Researcher: The target is 7,8-dihydroneopterin aldolase from Bacteroidota.

Target sequence: MDQIALEGMEFFAFHGYYDEEQRIGNKYGVDLFIRTDLLAAGASDKLDNTVNYEVLYRLIAEEMRAPARLLEHVAHRVLDRVMAELPHVQQVKISVSKFNPPLGGICHRARVTLKRKR

Starting minibinder sequence: MSRKLREYLNRRADDLVDRAARGEQVNLEADYEDVYREMVAEGERPTFSQFHRAVSASLVRRRRERQ

Folding the sequences together gives this model.
């Protein structure tokens, strides 16, 4: 099954478990991978026959703007919307990363990866 | 990083975290812009990553003090 990927997306957003974390904000990374059939798009050169990555990006940006306490929750929200709004998507995988997490030592990022299948 | 810059970044990070803990609306990027402007006048060039790490350390210290 063919794949579309949006990798290396970065957002400044206000997620976090503690209230002060949500008020301060943080940098987050998002990577999204979808599995779908791309034969018709490849043969026709028509946007209507693919999953538009501009739509995927807008969906992700919207969910990143709504604060969540857990990375898993924002990831789950994106997966819900992809599966509900993009019926041609057969599988989706998302990674959400928090940069420089407050752990008491140097850690470049904390990351969760969630998957969904139709 | 110089001692002067490190101490300044820690002080500004603590101030930011204290304001957030009081419920004030704050912004990490906006505070960094002020930090950079002030320190450039002193001949220093702090990076966003340096300030961000100071803020993360401040959050951990605050969390540990509340335990």
């Amino acid at each position: 099954m063919d794949q579309i990927a949006l990798e290396g997306m970065e957002f400044f957003a206000f997620h976090g478990y503690y209230d002060e974390e949500q008020r301060i904000g943080n940098k987050y990374g998002v990577d999204l991978f979808i599995r779908t059939d791309l034969l018709a798009a490849g043969a026709s050169d028509k946007l209507d026959n693919t999953v538009n990555y501009e739509v995927l990006y807008r969906l992700i940006a919207e969910e990143m703007r709504a604060p969540a306490r857990l990375l898993e929750h924002v990831a789950h929200r994106v997966l819900d919307r992809v599966m509900a709004e993009l019926p041609h998507v057969q599988q989706v995988k998302i990674s959400v990363s928090k940069f420089n997490p407050p752990l008491g030592g140097i850690c470049h990022r904390a990351r969760v990866t969630l998957k969904r299948k139709r | 990083m110089s001692r002067k810059l490190r101490e300044y970044l820690n002080r500004r990070a603590d101030d930011l975290v204290d304001r957030a803990a009081r419920g004030e609306q704050v912004n990490l990027e906006a505070d960094y812009e002020d930090v950079y402007r002030e320190m450039v006048a002193e001949g220093e060039r702090p990076t966003f990553s340096q300030f961000h790490r100071a803020v993360s350390a401040s959050l951990v210290r605050r969390r540990r003090e509340r335990q």

All structures and binding effects here are predicted by computation, not measured.

What does E24Q in the binder do?

Modeller: It is predicted to leave binding about the same. Glutamate and glutamine at this loop position both only graze target R23, so the charge seems to matter little. The starting design remains the running best.

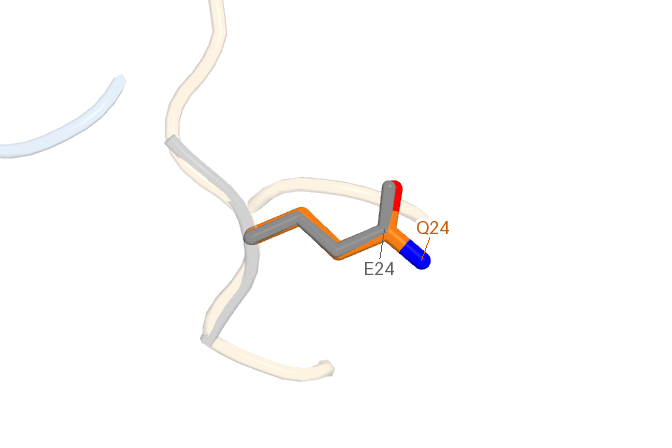
Binder E24Q, with the old side chain gray and the new one orange; target residues, blue in close-ups, are too distant to appear here. Throughout, dashed lines are the polar contacts of just the one model drawn; only those that persist from model to model count as bonds in the text.

Researcher: What about A21R, in helix 1?

Modeller: This mutant is predicted to bind more tightly. Alanine hardly reaches target E20 and R23, whereas arginine lies against E20 and forms a salt bridge with it. That pairing of opposite charges probably explains the gain, and A21R is carried forward.

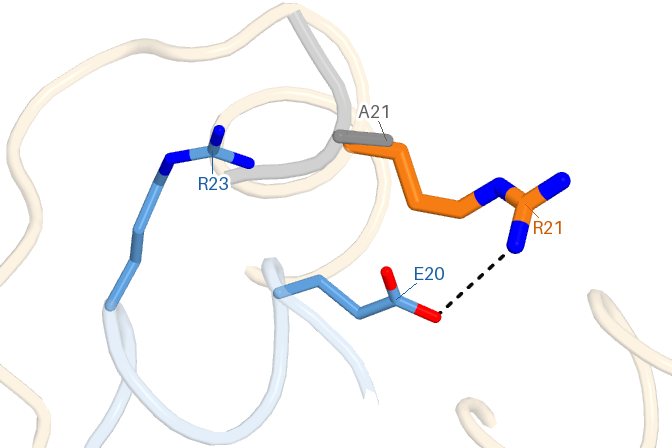
Binder A21R with target E20 and R23.

Researcher: And A20Q, next door?

Modeller: It is expected to hurt. Binder A20 nestles against target E20 and I24, with a backbone hydrogen bond to R23. Glutamine keeps that packing and hydrogen-bonds to E20 and R23, but contacts shift elsewhere. Some are gained, while the losses include binder H52's bond to target N26 and binder V55's contact with target I24. The larger side chain may change how the binder sits, and alanine stays.

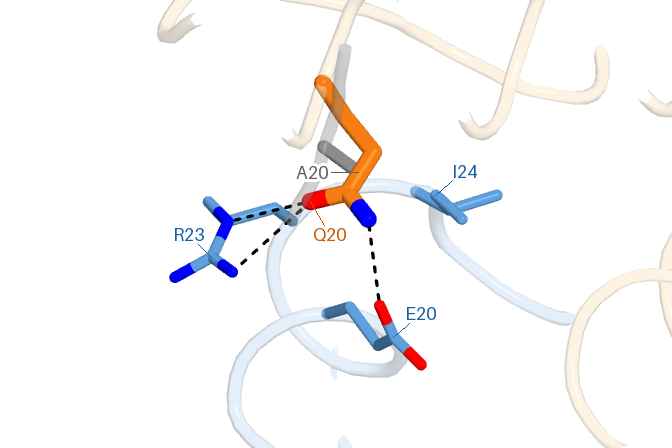
Binder A20Q with target E20, R23 and I24.

Researcher: How does R64W, in helix 3, fare?

Modeller: It is predicted to impair binding and is dropped. Arginine only skims target L103 and G104, and tryptophan finds no lasting partner, although binder L59 gains contact with target E21. These contacts do not readily explain the decline.

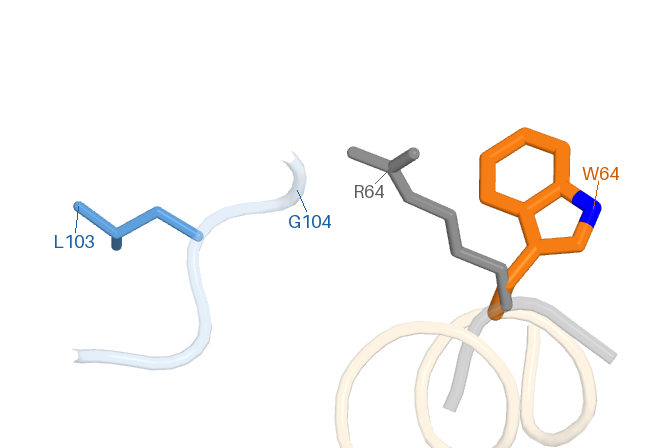
Binder R64W with target L103 and G104.

Researcher: What happens with A20L?

Modeller: The mutant is predicted to bind more weakly. It cannot be placed reliably on the target, so what becomes of alanine's contacts with target E20, R23 and I24 is unknown. Since polar and nonpolar replacements both do worse, the position seems to need something small. A20 is retained.

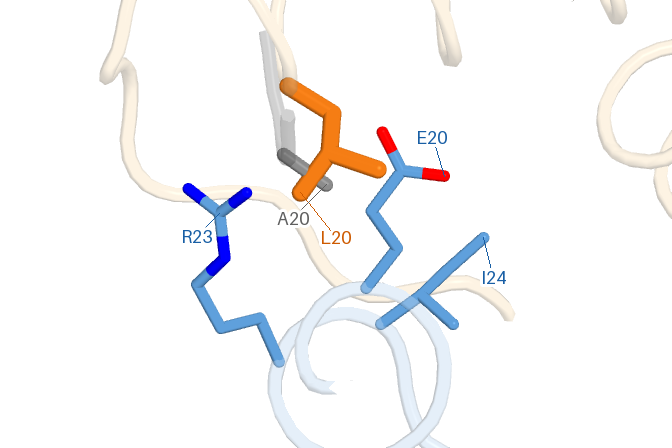
Binder A20L with target E20, R23 and I24.

Researcher: And L28V, in helix 2?

Modeller: Little change in binding is expected, so the running best keeps leucine. It touches target F12 and I24, while the shorter valine reaches only F12. Binder H52 loses its hydrogen bonds, perhaps offset by a new one from binder R53 to target N100 and a salt bridge from binder R66 to target E20.

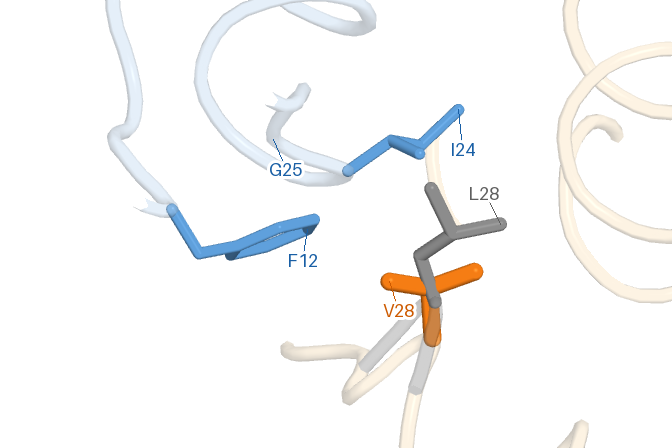
Binder L28V with target F12, I24 and G25.

Researcher: What does H52N do in helix 3?

Modeller: It is predicted to improve binding greatly. Like histidine, asparagine hydrogen-bonds to target N26 and N100, but it no longer presses against N26. Elsewhere, binder N27 meets target F12, and binder L28 gains contact with target G25 and a backbone-to-backbone hydrogen bond with I24, though binder V26 leaves target R23. The smaller polar group may let the binder settle more snugly. The running best is now A21R/H52N.

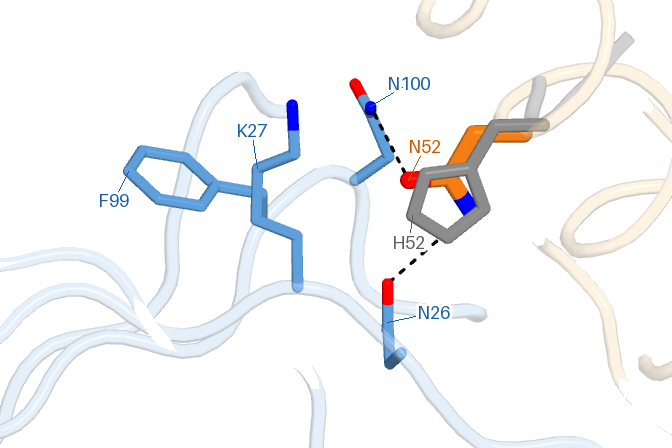
Binder H52N with target N26, K27, F99 and N100.

Researcher: How about V17R, in helix 1?

Modeller: This is expected to hurt badly and is discarded. Both side chains make only glancing contact with target I24, so the interface offers no clear explanation.

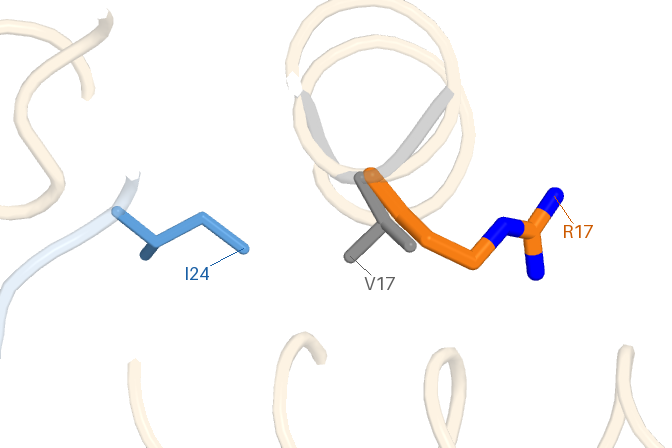
Binder V17R with target I24.

Researcher: What comes of E24K/L59F?

Modeller: The pair is predicted to bind much more weakly. Lysine, like glutamate, only brushes target R23. In helix 3, binder L59 rests on target I24 and P102; phenylalanine keeps P102 but trades I24 for Y18, E20 and E21. Binder V55 also loses target I24. Uncovering that hydrophobic residue may be costly, but neither replacement is tested alone, and neither is kept.

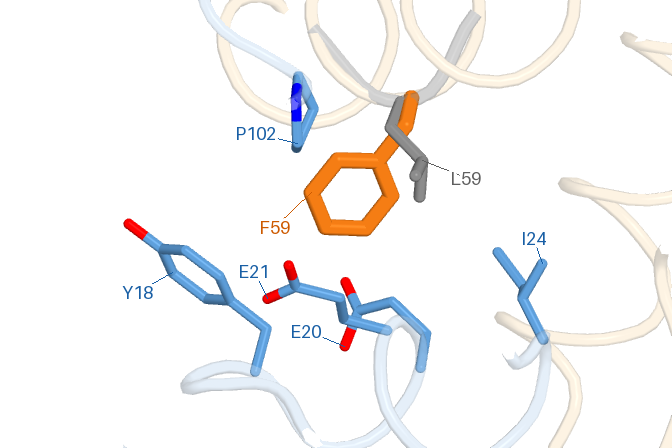
Binder L59F with target Y18, E20, E21, I24 and P102.

Researcher: And E24K/R63F?

Modeller: Together they are predicted to impair binding and are set aside. Lysine again scarcely reaches target R23, and phenylalanine in helix 3 lies against target Y18 as arginine does. The contacts leave the cause unclear, and either replacement could be responsible.

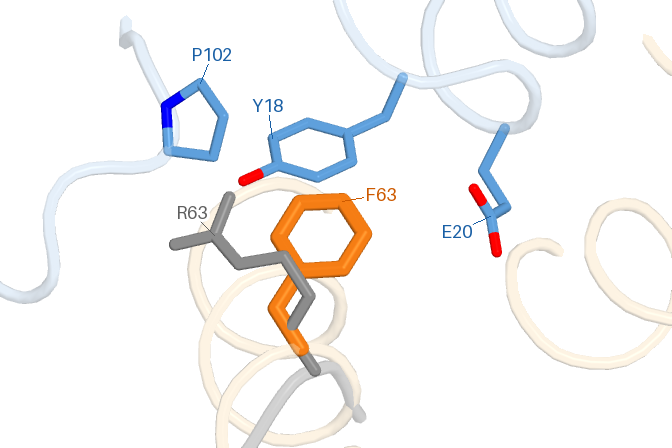
Binder R63F with target Y18, E20 and P102.

Researcher: What is the effect of S56Y, in helix 3?

Modeller: It is expected to hurt severely. Serine sits against target P102 and hydrogen-bonds to the N100 backbone. Tyrosine bonds to the target's G25 backbone instead and adds contacts with I24 and N26, while binder A20, N27 and L28 lose target E20, F12 and G25, respectively. The ring probably crowds a tight spot, so serine stays.

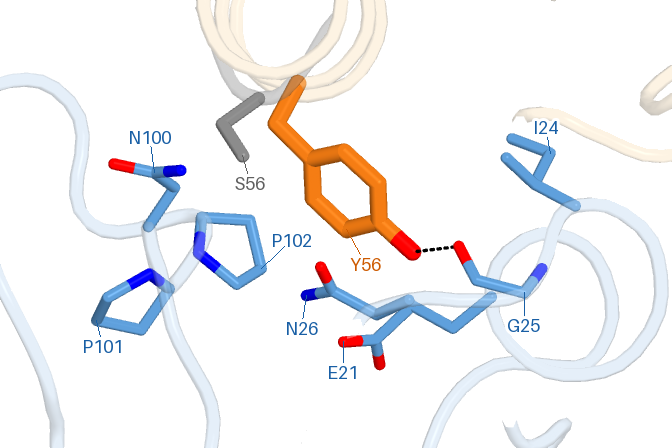
Binder S56Y with target residues including I24, G25, N26, N100 and P102.

Researcher: And E29F, in helix 2?

Modeller: That mutant is predicted to bind more weakly and is not kept. Both residues lean on target F12. Two aromatic rings can pair well, but no new partner appears here, and the contacts do not account for the loss.

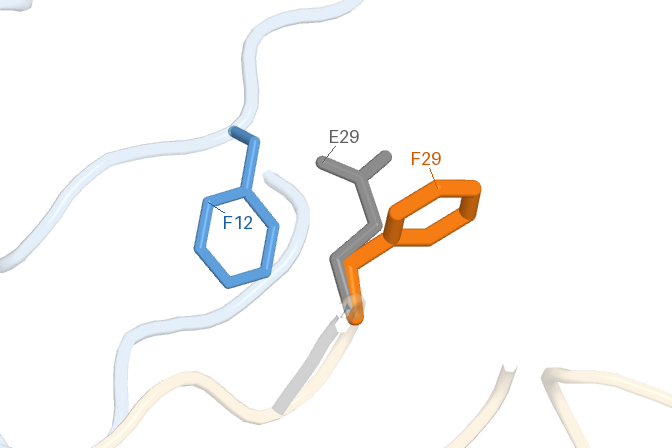
Binder E29F with target F12.

Researcher: What about F48E, in helix 3?

Modeller: It is predicted to impair binding sharply. Phenylalanine lies along target K27, whereas glutamate holds no stable contact despite its complementary charge. Binder N52 also loses its bond to target N26, and binder N27 and L28 lose target F12 and G25. The lysine may serve mainly as a hydrocarbon surface for the ring. F48 stays.

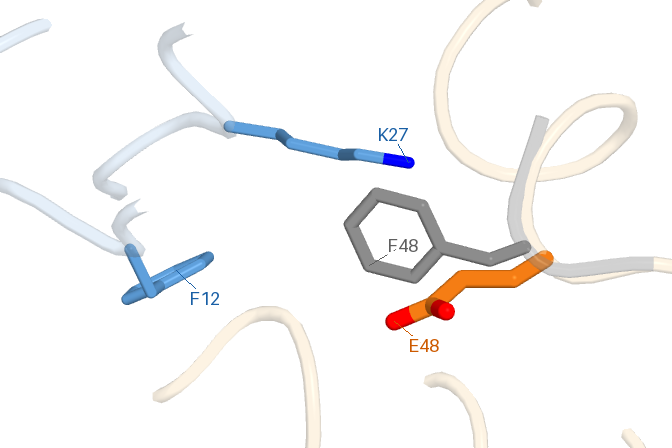
Binder F48E with target F12 and K27.

Researcher: How does V60A, further along that helix, compare?

Modeller: Predicted binding is essentially unchanged. Valine covers target P102, L103 and G104, which alanine only just reaches, while binder R63 gains a hydrogen bond to the P102 backbone. That bond may compensate, or the packing may be worth little. The running best keeps valine.

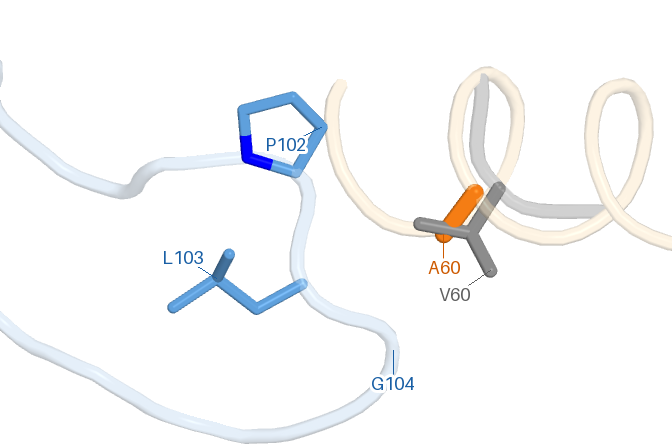
Binder V60A with target P102, L103 and G104.

Researcher: And A20Q/E24R?

Modeller: This combination is predicted to bind far more weakly and is dropped. Glutamine again hydrogen-bonds to target E20 and R23, and binder V55 again loses target I24. Arginine gives up the loop glutamate's faint contact with target R23. A20Q is unfavorable alone in an earlier background, so it probably contributes, but the share of E24R is unresolved.

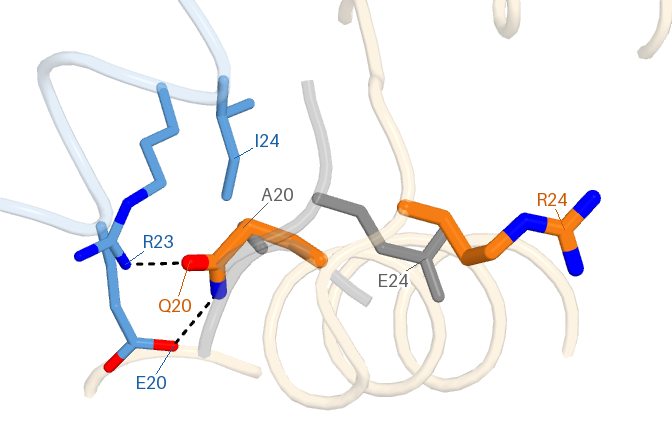
Binder A20Q/E24R with target E20, R23 and I24.

Researcher: What does N27W/L28T do, where the loop enters helix 2?

Modeller: It is expected to hurt a great deal. Tryptophan keeps asparagine's contact with target F12 and adds F14. Threonine, however, loses leucine's hold on target F12, I24 and G25, including the backbone hydrogen bond with I24. Losing that hydrophobic anchor is a plausible cause, though the two effects cannot be separated. Neither goes forward.

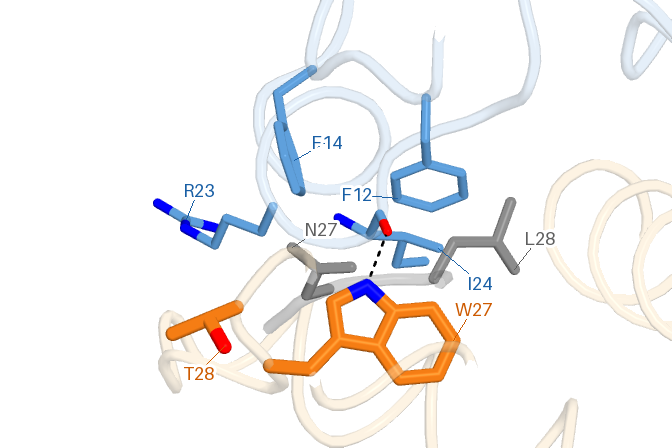
Binder N27W/L28T, with the old binder overlaid on the new pose, beside target F12, F14, R23 and I24.

Researcher: How about L59R/R63L, in helix 3?

Modeller: The pair is predicted to impair binding heavily and is rejected. Binder R59 forms salt bridges with target E20 and E21 and keeps P102, but leaves I24. Binder L63 loses arginine's contact with target Y18, and binder N52 loses its bond to target N100. The new charge pairs apparently cannot cover these losses, although neither replacement can be blamed alone.

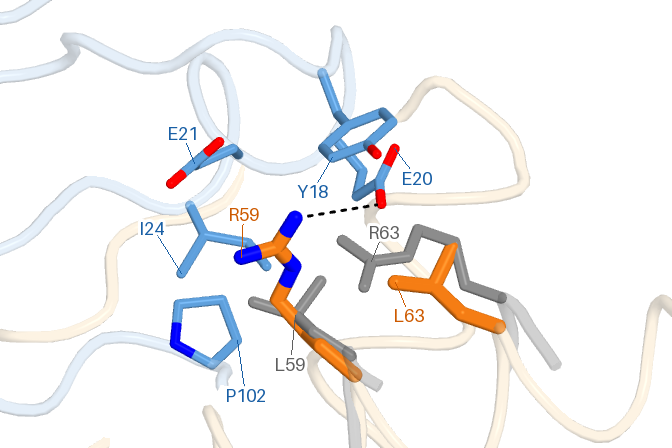
Binder L59R/R63L with target Y18, E20, E21, I24 and P102.

Researcher: And R21A/V60A?

Modeller: No appreciable change in binding is predicted, so the running best stands. The alanines largely give up contact with target E20 and with P102, L103 and G104, while binder R63 again bonds to the P102 backbone. Since V60A alone is neutral, binder R21 seems to matter less here than its earlier gain suggests.

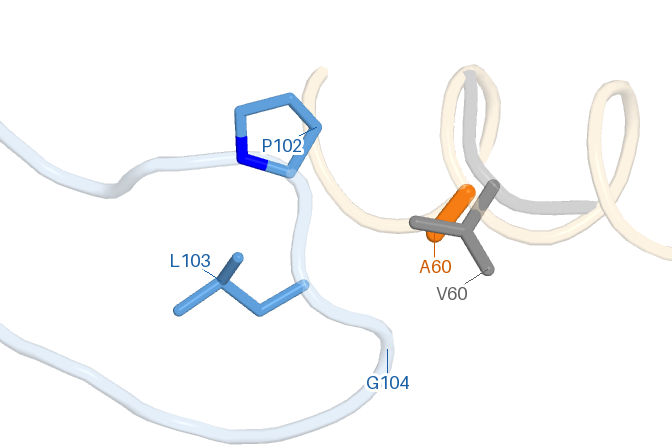
Binder V60A with target P102, L103 and G104.

Researcher: What about S49D/F51Y, in helix 3?

Modeller: This pair is expected to help, and both are carried forward. Serine hardly meets target N100, whereas aspartate hydrogen-bonds to it. Neither ring at binder position 51 has a lasting target contact, and binder L28 loses target G25. The new bond is a plausible reason for the gain, but a contribution from F51Y cannot be excluded.

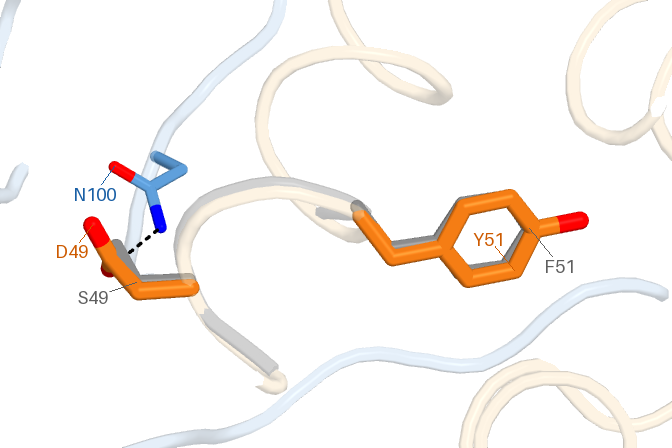
Binder S49D/F51Y with target N100.

Researcher: Which design is best overall?

Modeller: It is A21R/S49D/F51Y/H52N, which is predicted to bind much more tightly than the start, with a confidently modelled interface.

Final sequence: MSRKLREYLNRRADDLVDRARRGEQVNLEADYEDVYREMVAEGERPTFDQYNRAVSASLVRRRRERQ

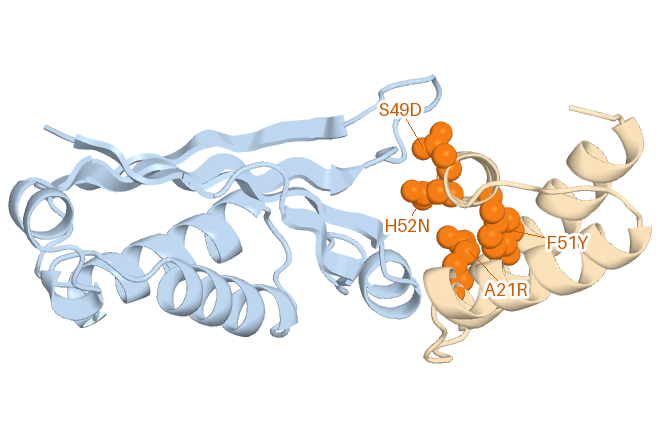
The final complex, with the target pale blue, the binder pale orange and side chains that differ from the start as orange spheres.

Researcher: What does this target want from a binder?

Modeller: The predictions favor hydrophobic cover for target F12, I24 and P102, supplied by aliphatic side chains at binder positions 28, 55 and 59, with a backbone hydrogen bond from binder L28 to target I24. They also favor binder F48's ring against target K27.

Around target N26 and N100, compact hydrogen-bonding groups do best: binder N52, the clearest gain, along with S56 and possibly D49, which is seen only together with Y51. Binder position 20 is best left as small as alanine. Binder R21 can pair with target E20, though its benefit depends on the background, and binder R63 sits against target Y18, though its value is never isolated. Binder position 60 tolerates alanine, and position 28 tolerates valine.

The predictions argue against bulk at binder positions 20 and 56, glutamate at 48, and combinations that pull residue 28 or 59 off target I24 while adding polarity or bulk. V17R, E29F and R64W are also disfavored, for unclear reasons. Extra hydrogen bonds and salt bridges appear worthwhile mainly when the central packing survives.